The target is a bacterial CMP/dCMP-type deaminase domain-containing protein.

Target sequence: MSKIGEREPIESVLMKFALLLSTRSTCERLNVGCIITSNDFQRVYSYGYNGNAKGFENKCDSNETGKCGCIHAEANALIKCSIVDAQKVILITQSPCKMCAKMIVNSGASRVYYFSNYRLDEGLQILSRGNILTSKIDL

Starting minibinder: NKVDKFLEEFDEESDKVIENEGMKGLFREVAEYLVYHKEKGIKIKPFHRKIADELLNRLKDIAKDDPEFVKLIEKAMN

The two are predicted to dock like this:
């Protein structure tokens, strides 16, 4: 479809990998993938997908919205990221919720790419207030 | 323009990034799950299948010096 003669941007390629990573999520309601890289994309620092805590059942704790108990993809990726003081780029298949956006602000991220919107957009507003650049990627 | 130059340089650097161990780990994990889904008869949505096919074709060329990775990639392809 894209016949413009331009190479695909690496952030779009990485988003495609994050989308495929999300298929590993056992949450039937929401499948999210997240990749964290250096600003120039040359290093993948960590990646994750949403799921219950290790050793717990691979399903939501409750059917009620907001009470699933699964750990969000960006939280799982951030927990695994050993790079604390360096700026980083975060690619998430769905824009972050409020709490994860605050974690991202505290992580020192410089930019967030996302594919689809979370049902509430407070997370994007929090990223903006934290001076984090956001870009939606269309595939 | 600076954007086009960045993208050209990034294509050359993306081969180096793909050789990074963290990136290779991600790619292998994705391919393994695609094979798992296929072997278990778990449906993958058409949107994700299209993405998988595009990425796996690119990875096959990059992984040519690793025959087991190539075999894994070919199993994951439609």
């Amino acid at each position: 479809m894209s016949k413009i003669g331009e190479r695909e941007p690496i952030e779009s390629v990485l988003m495609k990998f994050a989308l495929l990573l999300s298929t590993r999520s056992t949450c039937e309601r929401l499948n999210v993938g997240c990749i964290i890289t250096s600003n120039d994309f040359q290093r993948v620092y960590s990646y994750g997908y949403n799921g219950n805590a290790k050793g717990f059942e691979n399903k939501c704790d409750s059917n009620e919205t907001g009470k699933c108990g699964c750990i969000h993809a960006e939280a799982n990726a951030l927990i695994k990221c050993s790079i604390v003081d360096a700026q980083k780029v975060i690619l998430i298949t769905q824009s972050p919720c409020k709490m994860c956006a605050k974690m991202i602000v505290n992580s020192g991220a410089s930019r967030v790419y996302y594919f689809s919107n979370y049902r509430l957009d407070e997370g994007l507003q929090i990223l903006s207030r934290g001076n984090i650049l956001t870009s939606k990627i269309d595939l | 323009n600076k954007v086009d130059k960045f993208l050209e340089e990034f294509d050359e650097e993306s081969d180096k990034v793909i050789e990074n161990e963290g990136m290779k780990g991600l790619f292998r994990e994705v391919a393994e799950y695609l094979v798992y889904h296929k072997e278990k008869g778990i449906k993958i949505k058409p949107f994700h299948r299209k993405i998988a096919d595009e990425l796996l074709n690119r990875l096959k060329d990059i992984a040519k010096d690793d025959p087991e990775f190539v075999k894994l990639i070919e199993k994951a392809m439609n």

All the structures and outcomes here are computed, with each effect judged at a predicted interface and none measured.

In the first round, bearing the changes D11→W, S14→R and L59→E, the binder is predicted to bind far less strongly than its parent, the starting sequence. Originally, binder D11 rests against target R7, S14 grazes target I10, and L59, on the third helix, lies against target F17. The variant cannot be placed reliably, so there are no new contacts to read. Putting a carboxylate beside an aromatic ring is a plausible cost, though any of the changes could contribute.

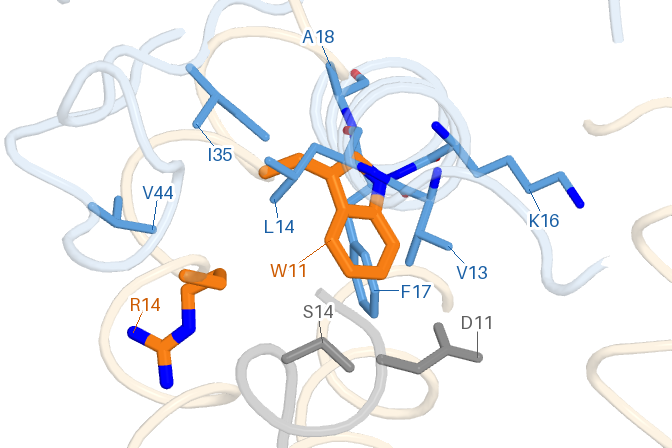
D11→W and S14→R laid onto the earlier pose near target L14, F17 and V44, with old side chains gray, new ones orange and target residues blue. Each close-up shows one of several predicted models, with close polar atoms joined by dashes; a bond that most other predictions lack is treated as absent in the text.

With N20→E, F27→M and A52→K, the modelled affinity sinks below that of the parent sequence. Binder N20 brushes the target's Q42–V44 stretch, which E20 leaves, while M27 keeps the phenylalanine's contact with target F17. A52 sits against target L20, but K52 hardly reaches it. I suspect a long, charged side chain fits poorly where a methyl group meets a leucine.

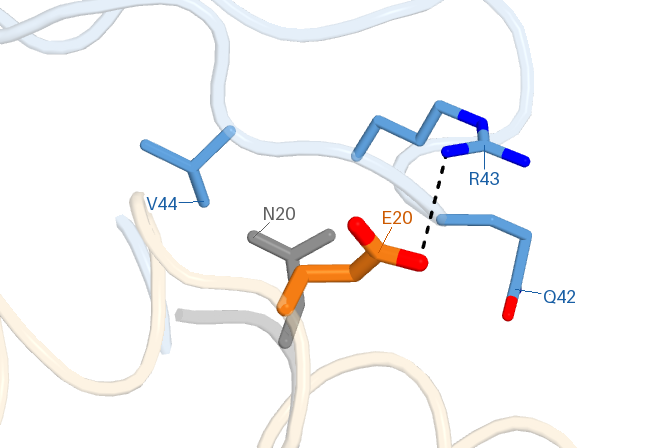
N20→E, with target Q42, R43 and V44.

The predicted outcome for Y33→I and H37→Y is a large gain over the parent sequence. Both sit on the binder's second helix. I33 leans on target R24 as the tyrosine did. H37 simply rests against target T23, whereas Y37 also hydrogen-bonds to its side chain and backbone. The longer reach of the phenolic hydroxyl is an attractive explanation, but the changes arrive together, and the binder also resettles, bringing its L26 onto target F17. This variant becomes the parent sequence.

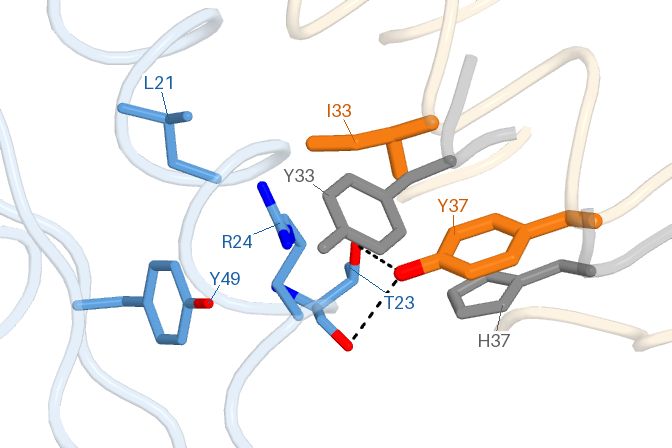
Y33→I and H37→Y, with target L21, T23, R24 and Y49.

S14→D, M23→V and V30→A are expected to make the binder far less potent than the new parent sequence. Binder position 14 has no lasting contact either way, and V23 only skims target V44, where methionine sat firmly. V30 spans target F17, L20 and L21, but alanine reaches only F17, and binder I51 and A52 lose target L20 as well. Shrinking a side chain in the middle of this hydrophobic patch probably leaves it underfilled.

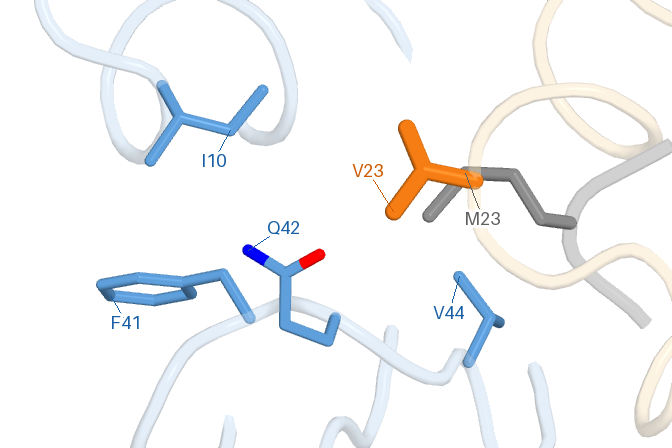
M23→V, with target I10, F41, Q42 and V44.

The L34→Y, L55→Y variant is computed to be a much worse binder than the parent sequence. Locally it looks promising: binder L34 only grazes target L20, while Y34 settles against it and hydrogen-bonds to target T23. Y55 keeps target F17 and trades K16 for V13. However, binder L26 comes off target L21, so the larger rings may be accommodated at the expense of the fit elsewhere.

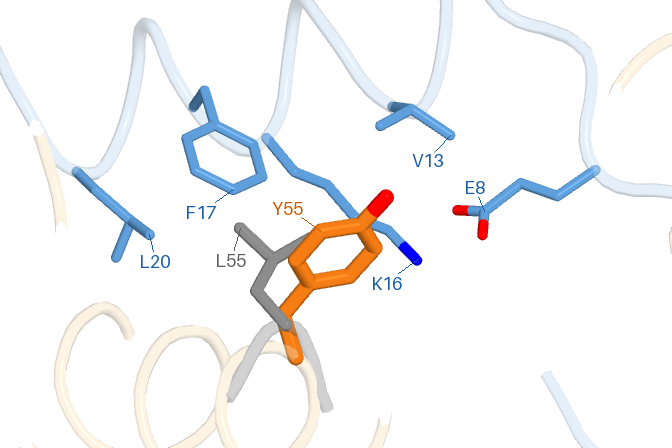
L55→Y, with target V13, K16, F17 and L20.

Carrying E9→G, G22→P and R58→E, the binder is predicted to hold the target less tightly than the parent sequence does. Binder positions 9 and 22 make glancing contacts at most. R58 forms a salt bridge with target E8, albeit close to the like charge of target K16. E58 replaces that bridge with an acid facing an acid, a likely penalty. Glycine may also loosen the binder's first helix, which picks up new contacts without rescuing the result.

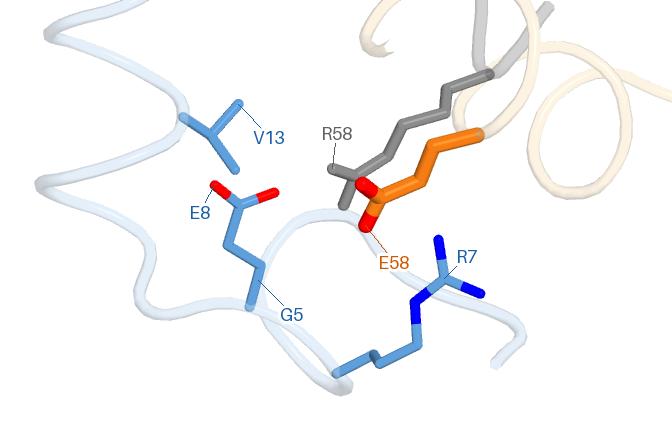
R58→E, with target G5, R7, E8 and V13.

For K2→Y, G25→M and L59→A, the computed affinity falls below the parent sequence's. Binder K2 lies against target I10, a contact Y2 gives up. M25 rests its side chain on target Y47, replacing the glycine's backbone hydrogen bond. A59 no longer reaches target F17, and binder L26 and V30 both lose target L21. The thinner hydrophobic cover could explain the decline.

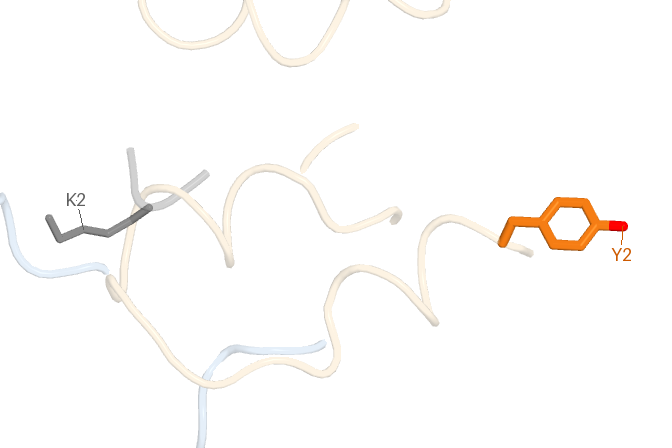
K2→Y, with the old binder laid onto the new pose and no target residue close enough to draw.

The modelled result of K2→M, M23→N and L55→F is a loss against the parent sequence. M2 lets go of target I10. N23 keeps the methionine's contact with target V44 and adds hydrogen bonds to the backbone of target Q42 and V44. But F55 retains only target F17, dropping K16, while binder L26 loses target F17 and A52 loses target L20. The new polar contacts apparently do not make up for the disturbed packing.

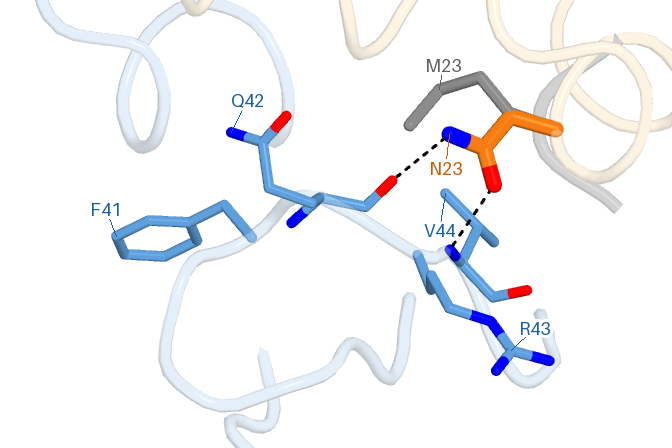
M23→N, with target F41, Q42, R43 and V44.

L26→F and F47→I leave the binder less potent than the parent sequence in the prediction. Binder L26 nestles among target F17, L21, I35 and Y47; phenylalanine keeps these and adds V44. On the third helix, F47 lies against target L19 and F115, and isoleucine holds neither. Binder I51 loses target L19 too. Losing the ring's reach at 47 is the more visible cost, although F26 cannot be cleared.

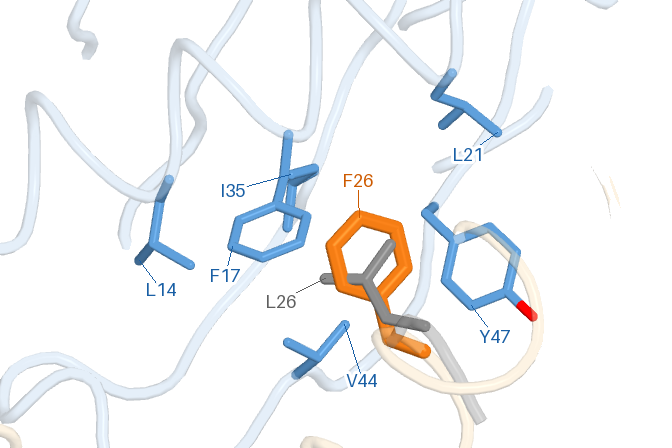
L26→F, with target F17, L21, I35, V44 and Y47.

The K2→H, E19→Y, E54→Q variant is predicted to be about as good a binder as the parent sequence, which stays in place. H2 gives up target I10 and Y19 gives up target R43, suggesting that those contacts matter little. Binder E54 has a salt bridge to target K16 but sits near the acidic target E8. Q54 keeps a hydrogen bond to K16 without the repulsion, perhaps an even trade, though binder R58 also loses its bridge to target E8.

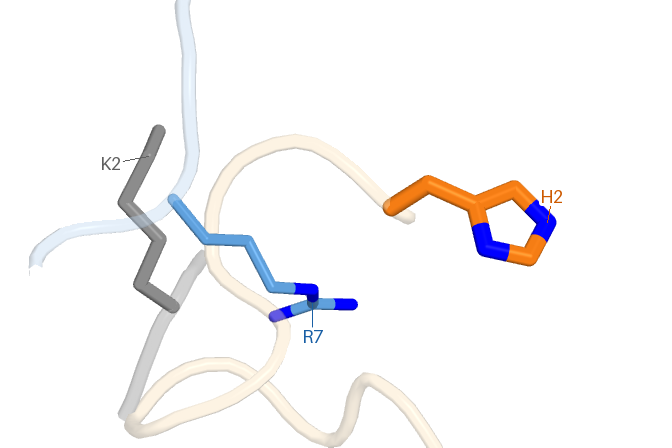
K2→H, with the old binder laid onto the new pose, and target R7.

With V3→L, L26→K and L59→E, the binder is expected to bind far more weakly than the parent sequence. No trustworthy arrangement of the complex emerges. Binder V3 only brushes target I10, but L26 occupies the hydrophobic patch and L59 helps cover target F17. Burying charges there would mean stripping away their water, which is my best guess at the cause.

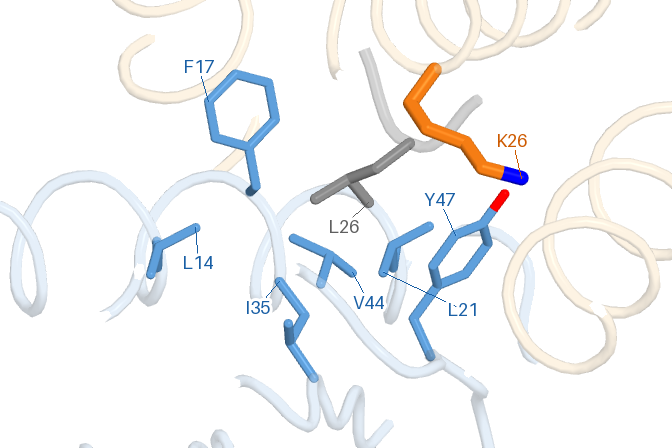
L26→K laid onto the earlier pose, with target F17, L21, I35 and Y47.

The predicted affinity of the F27→I, F47→P variant drops far below that of the parent sequence. I27 still touches target F17, as the phenylalanine did, but P47 abandons target L19 and F115. Like isoleucine at that position, proline cannot supply the ring's contacts, and it may also distort the start of the binder's third helix.

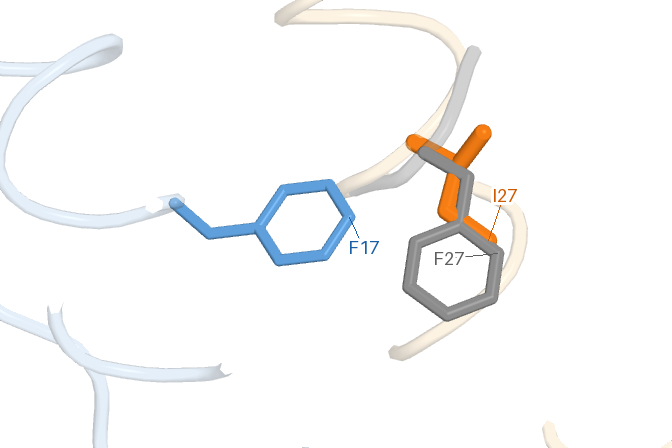
F27→I, with target F17.

For M23→P, D61→E and A63→Y, the computed outcome is a gain over the parent sequence. Binder positions 61 and 63 stay clear of the target before and after, and P23 only skims target Q42 and V44, giving up the methionine's firmer contact with V44. These contacts do not explain the improvement. Proline often suits the first turn of a helix and might steady the second helix here, but that is conjecture. All three changes pass into the parent sequence.

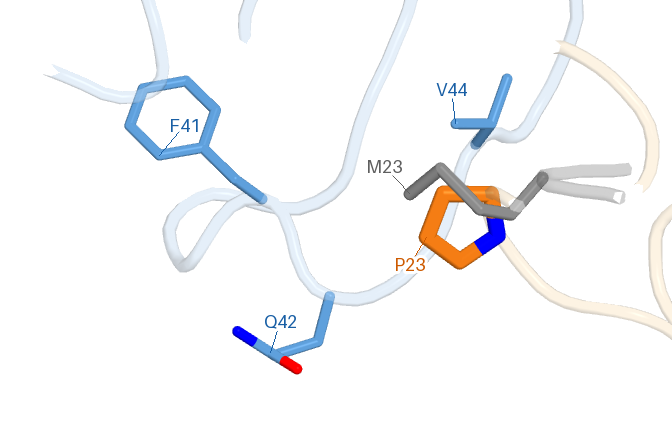
M23→P, with target F41, Q42 and V44.

L26→F, A52→V and E54→I are predicted to render the binder far less potent than this parent sequence. The variant finds no dependable placement. In the parent, L26 fills the hydrophobic patch, A52 meets target L20, and E54 pairs with target K16. Since F26 was accommodated earlier, I would look to the combination: extra bulk at 26 and 52, and a side chain at 54 that cannot hydrogen-bond to the lysine as glutamine could.

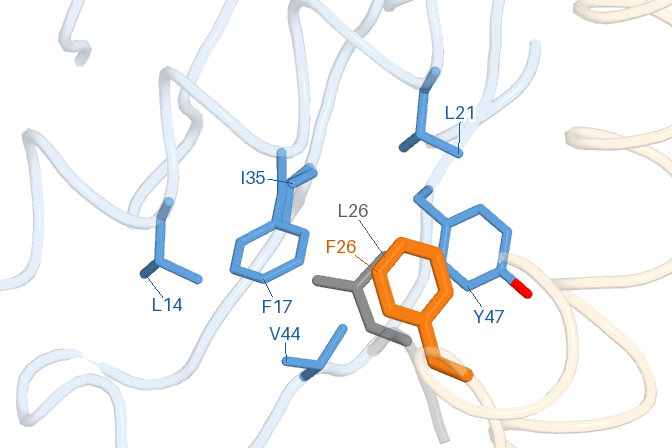
L26→F laid onto the earlier pose, with target F17, L21, I35, V44 and Y47.

The F27→I, L55→M, L59→F variant is modelled as a far worse binder than the parent sequence. Each new side chain still meets target F17, and M55 also keeps target K16. Yet the binder moves, and its L26 loses target L21, V44 and Y47. Hydrophobicity alone seems insufficient around F17, where side-chain shape may determine how the rest of the binder sits.

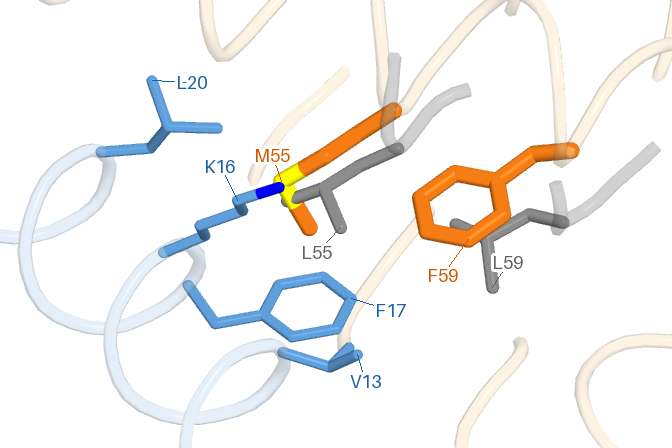
L55→M and L59→F, with target V13, K16, F17 and L20.

Bearing L26→H, R58→K and L59→T, the binder is predicted to bind much less strongly than the parent sequence. The model cannot settle on a complex. Lysine preserves the charge with which binder R58 pairs with target E8, so suspicion falls more on the polar replacements for the leucines, both of which lie against target F17 in the parent.

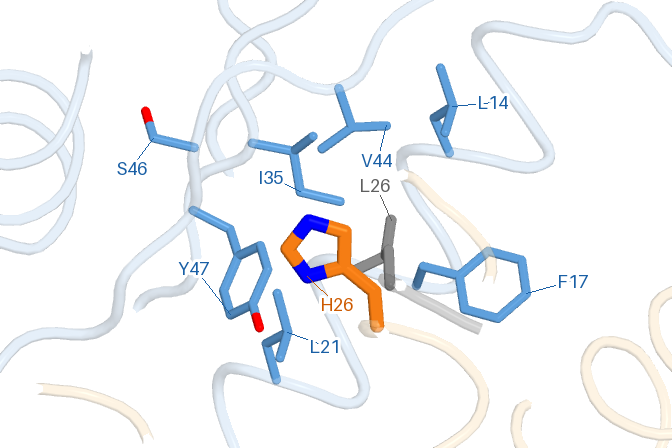
L26→H laid onto the earlier pose, with target F17, L21, I35, V44 and Y47.

With D11→W and F27→S, the expected affinity slips below the parent sequence's. Neither residue at binder position 11 engages the target consistently here. Serine scarcely reaches target F17, where F27 lay against it, and binder L26 and I51 lose target V44 and L19 respectively. Removing the ring probably weakens the hydrophobic cluster.

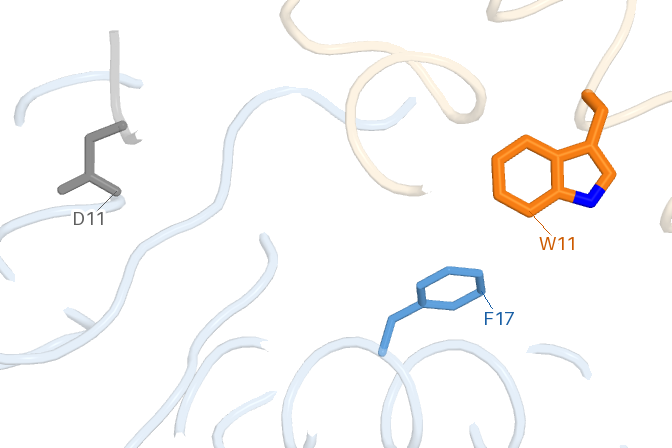
D11→W, with the old binder laid onto the new pose, and target F17.

The predicted outcome for L7→F, D15→N and E29→I is a gain over the parent sequence. Binder L7 and D15, on the first helix, have no lasting target contacts. F7 now lies against target R24, where an aromatic ring suits the arginine's flat, charged group. N15 touches target Y47 and K80 and hydrogen-bonds to the Y47 backbone. I29 keeps the glutamate's contact with target Y47 using a nonpolar side chain. Binder D4 and E8 also reach target N58 and K54 respectively, though L26 loses target L21 and Y47. Recruiting the first helix plausibly explains the gain, and the changes are kept together.

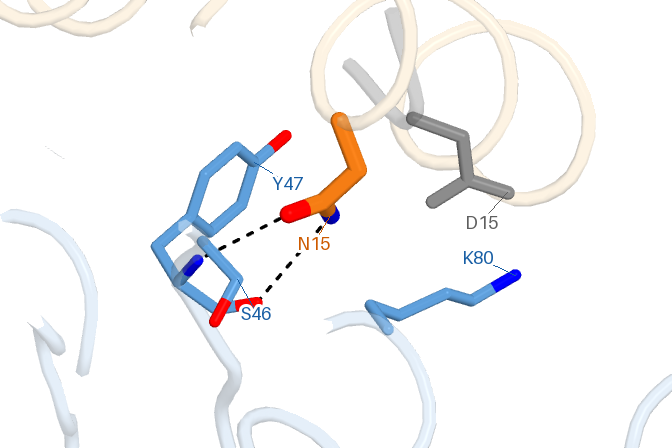
D15→N, with the old binder laid onto the new pose, and target S46, Y47 and K80.

That variant is the best of the run, with a confidently modelled interface and predicted binding far better than the start. It carries L7→F, D15→N, M23→P, E29→I, Y33→I, H37→Y, D61→E and A63→Y.

Final sequence: NKVDKFFEEFDEESNKVIENEGPKGLFRIVAEILVYYKEKGIKIKPFHRKIADELLNRLKEIYKDDPEFVKLIEKAMN

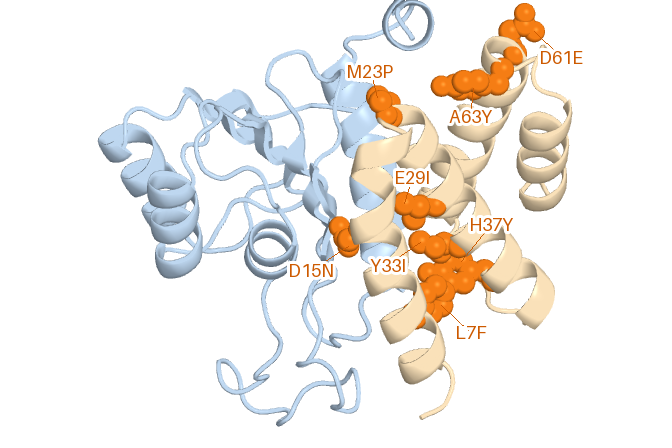
The final complex, with the target pale blue, the binder pale orange and side chains that differ from the start as orange spheres.

Above all, the predictions favor well-fitted hydrophobic cover for target F17, L19, L20 and L21. That means leucines at binder 26, 55 and 59, phenylalanines at 27 and 47, valine at 30, isoleucine at 51 and a small alanine at 52. Around this core, they favor Y37 hydrogen-bonding to target T23, F7 and I33 against target R24, and N15 and I29 at target Y47, with proline at 23. Target E8 appears to suit a positive partner at binder 58, and target K16 an acid or amide at 54.

Because the changes always came in groups, these preferences remain inferences. The predictions argue against charged or polar residues in the core, trimming its larger side chains, swapping its leucines for aromatic rings, and placing an acid opposite target E8. Added hydrogen bonds seem to help only when the hydrophobic fit largely survives.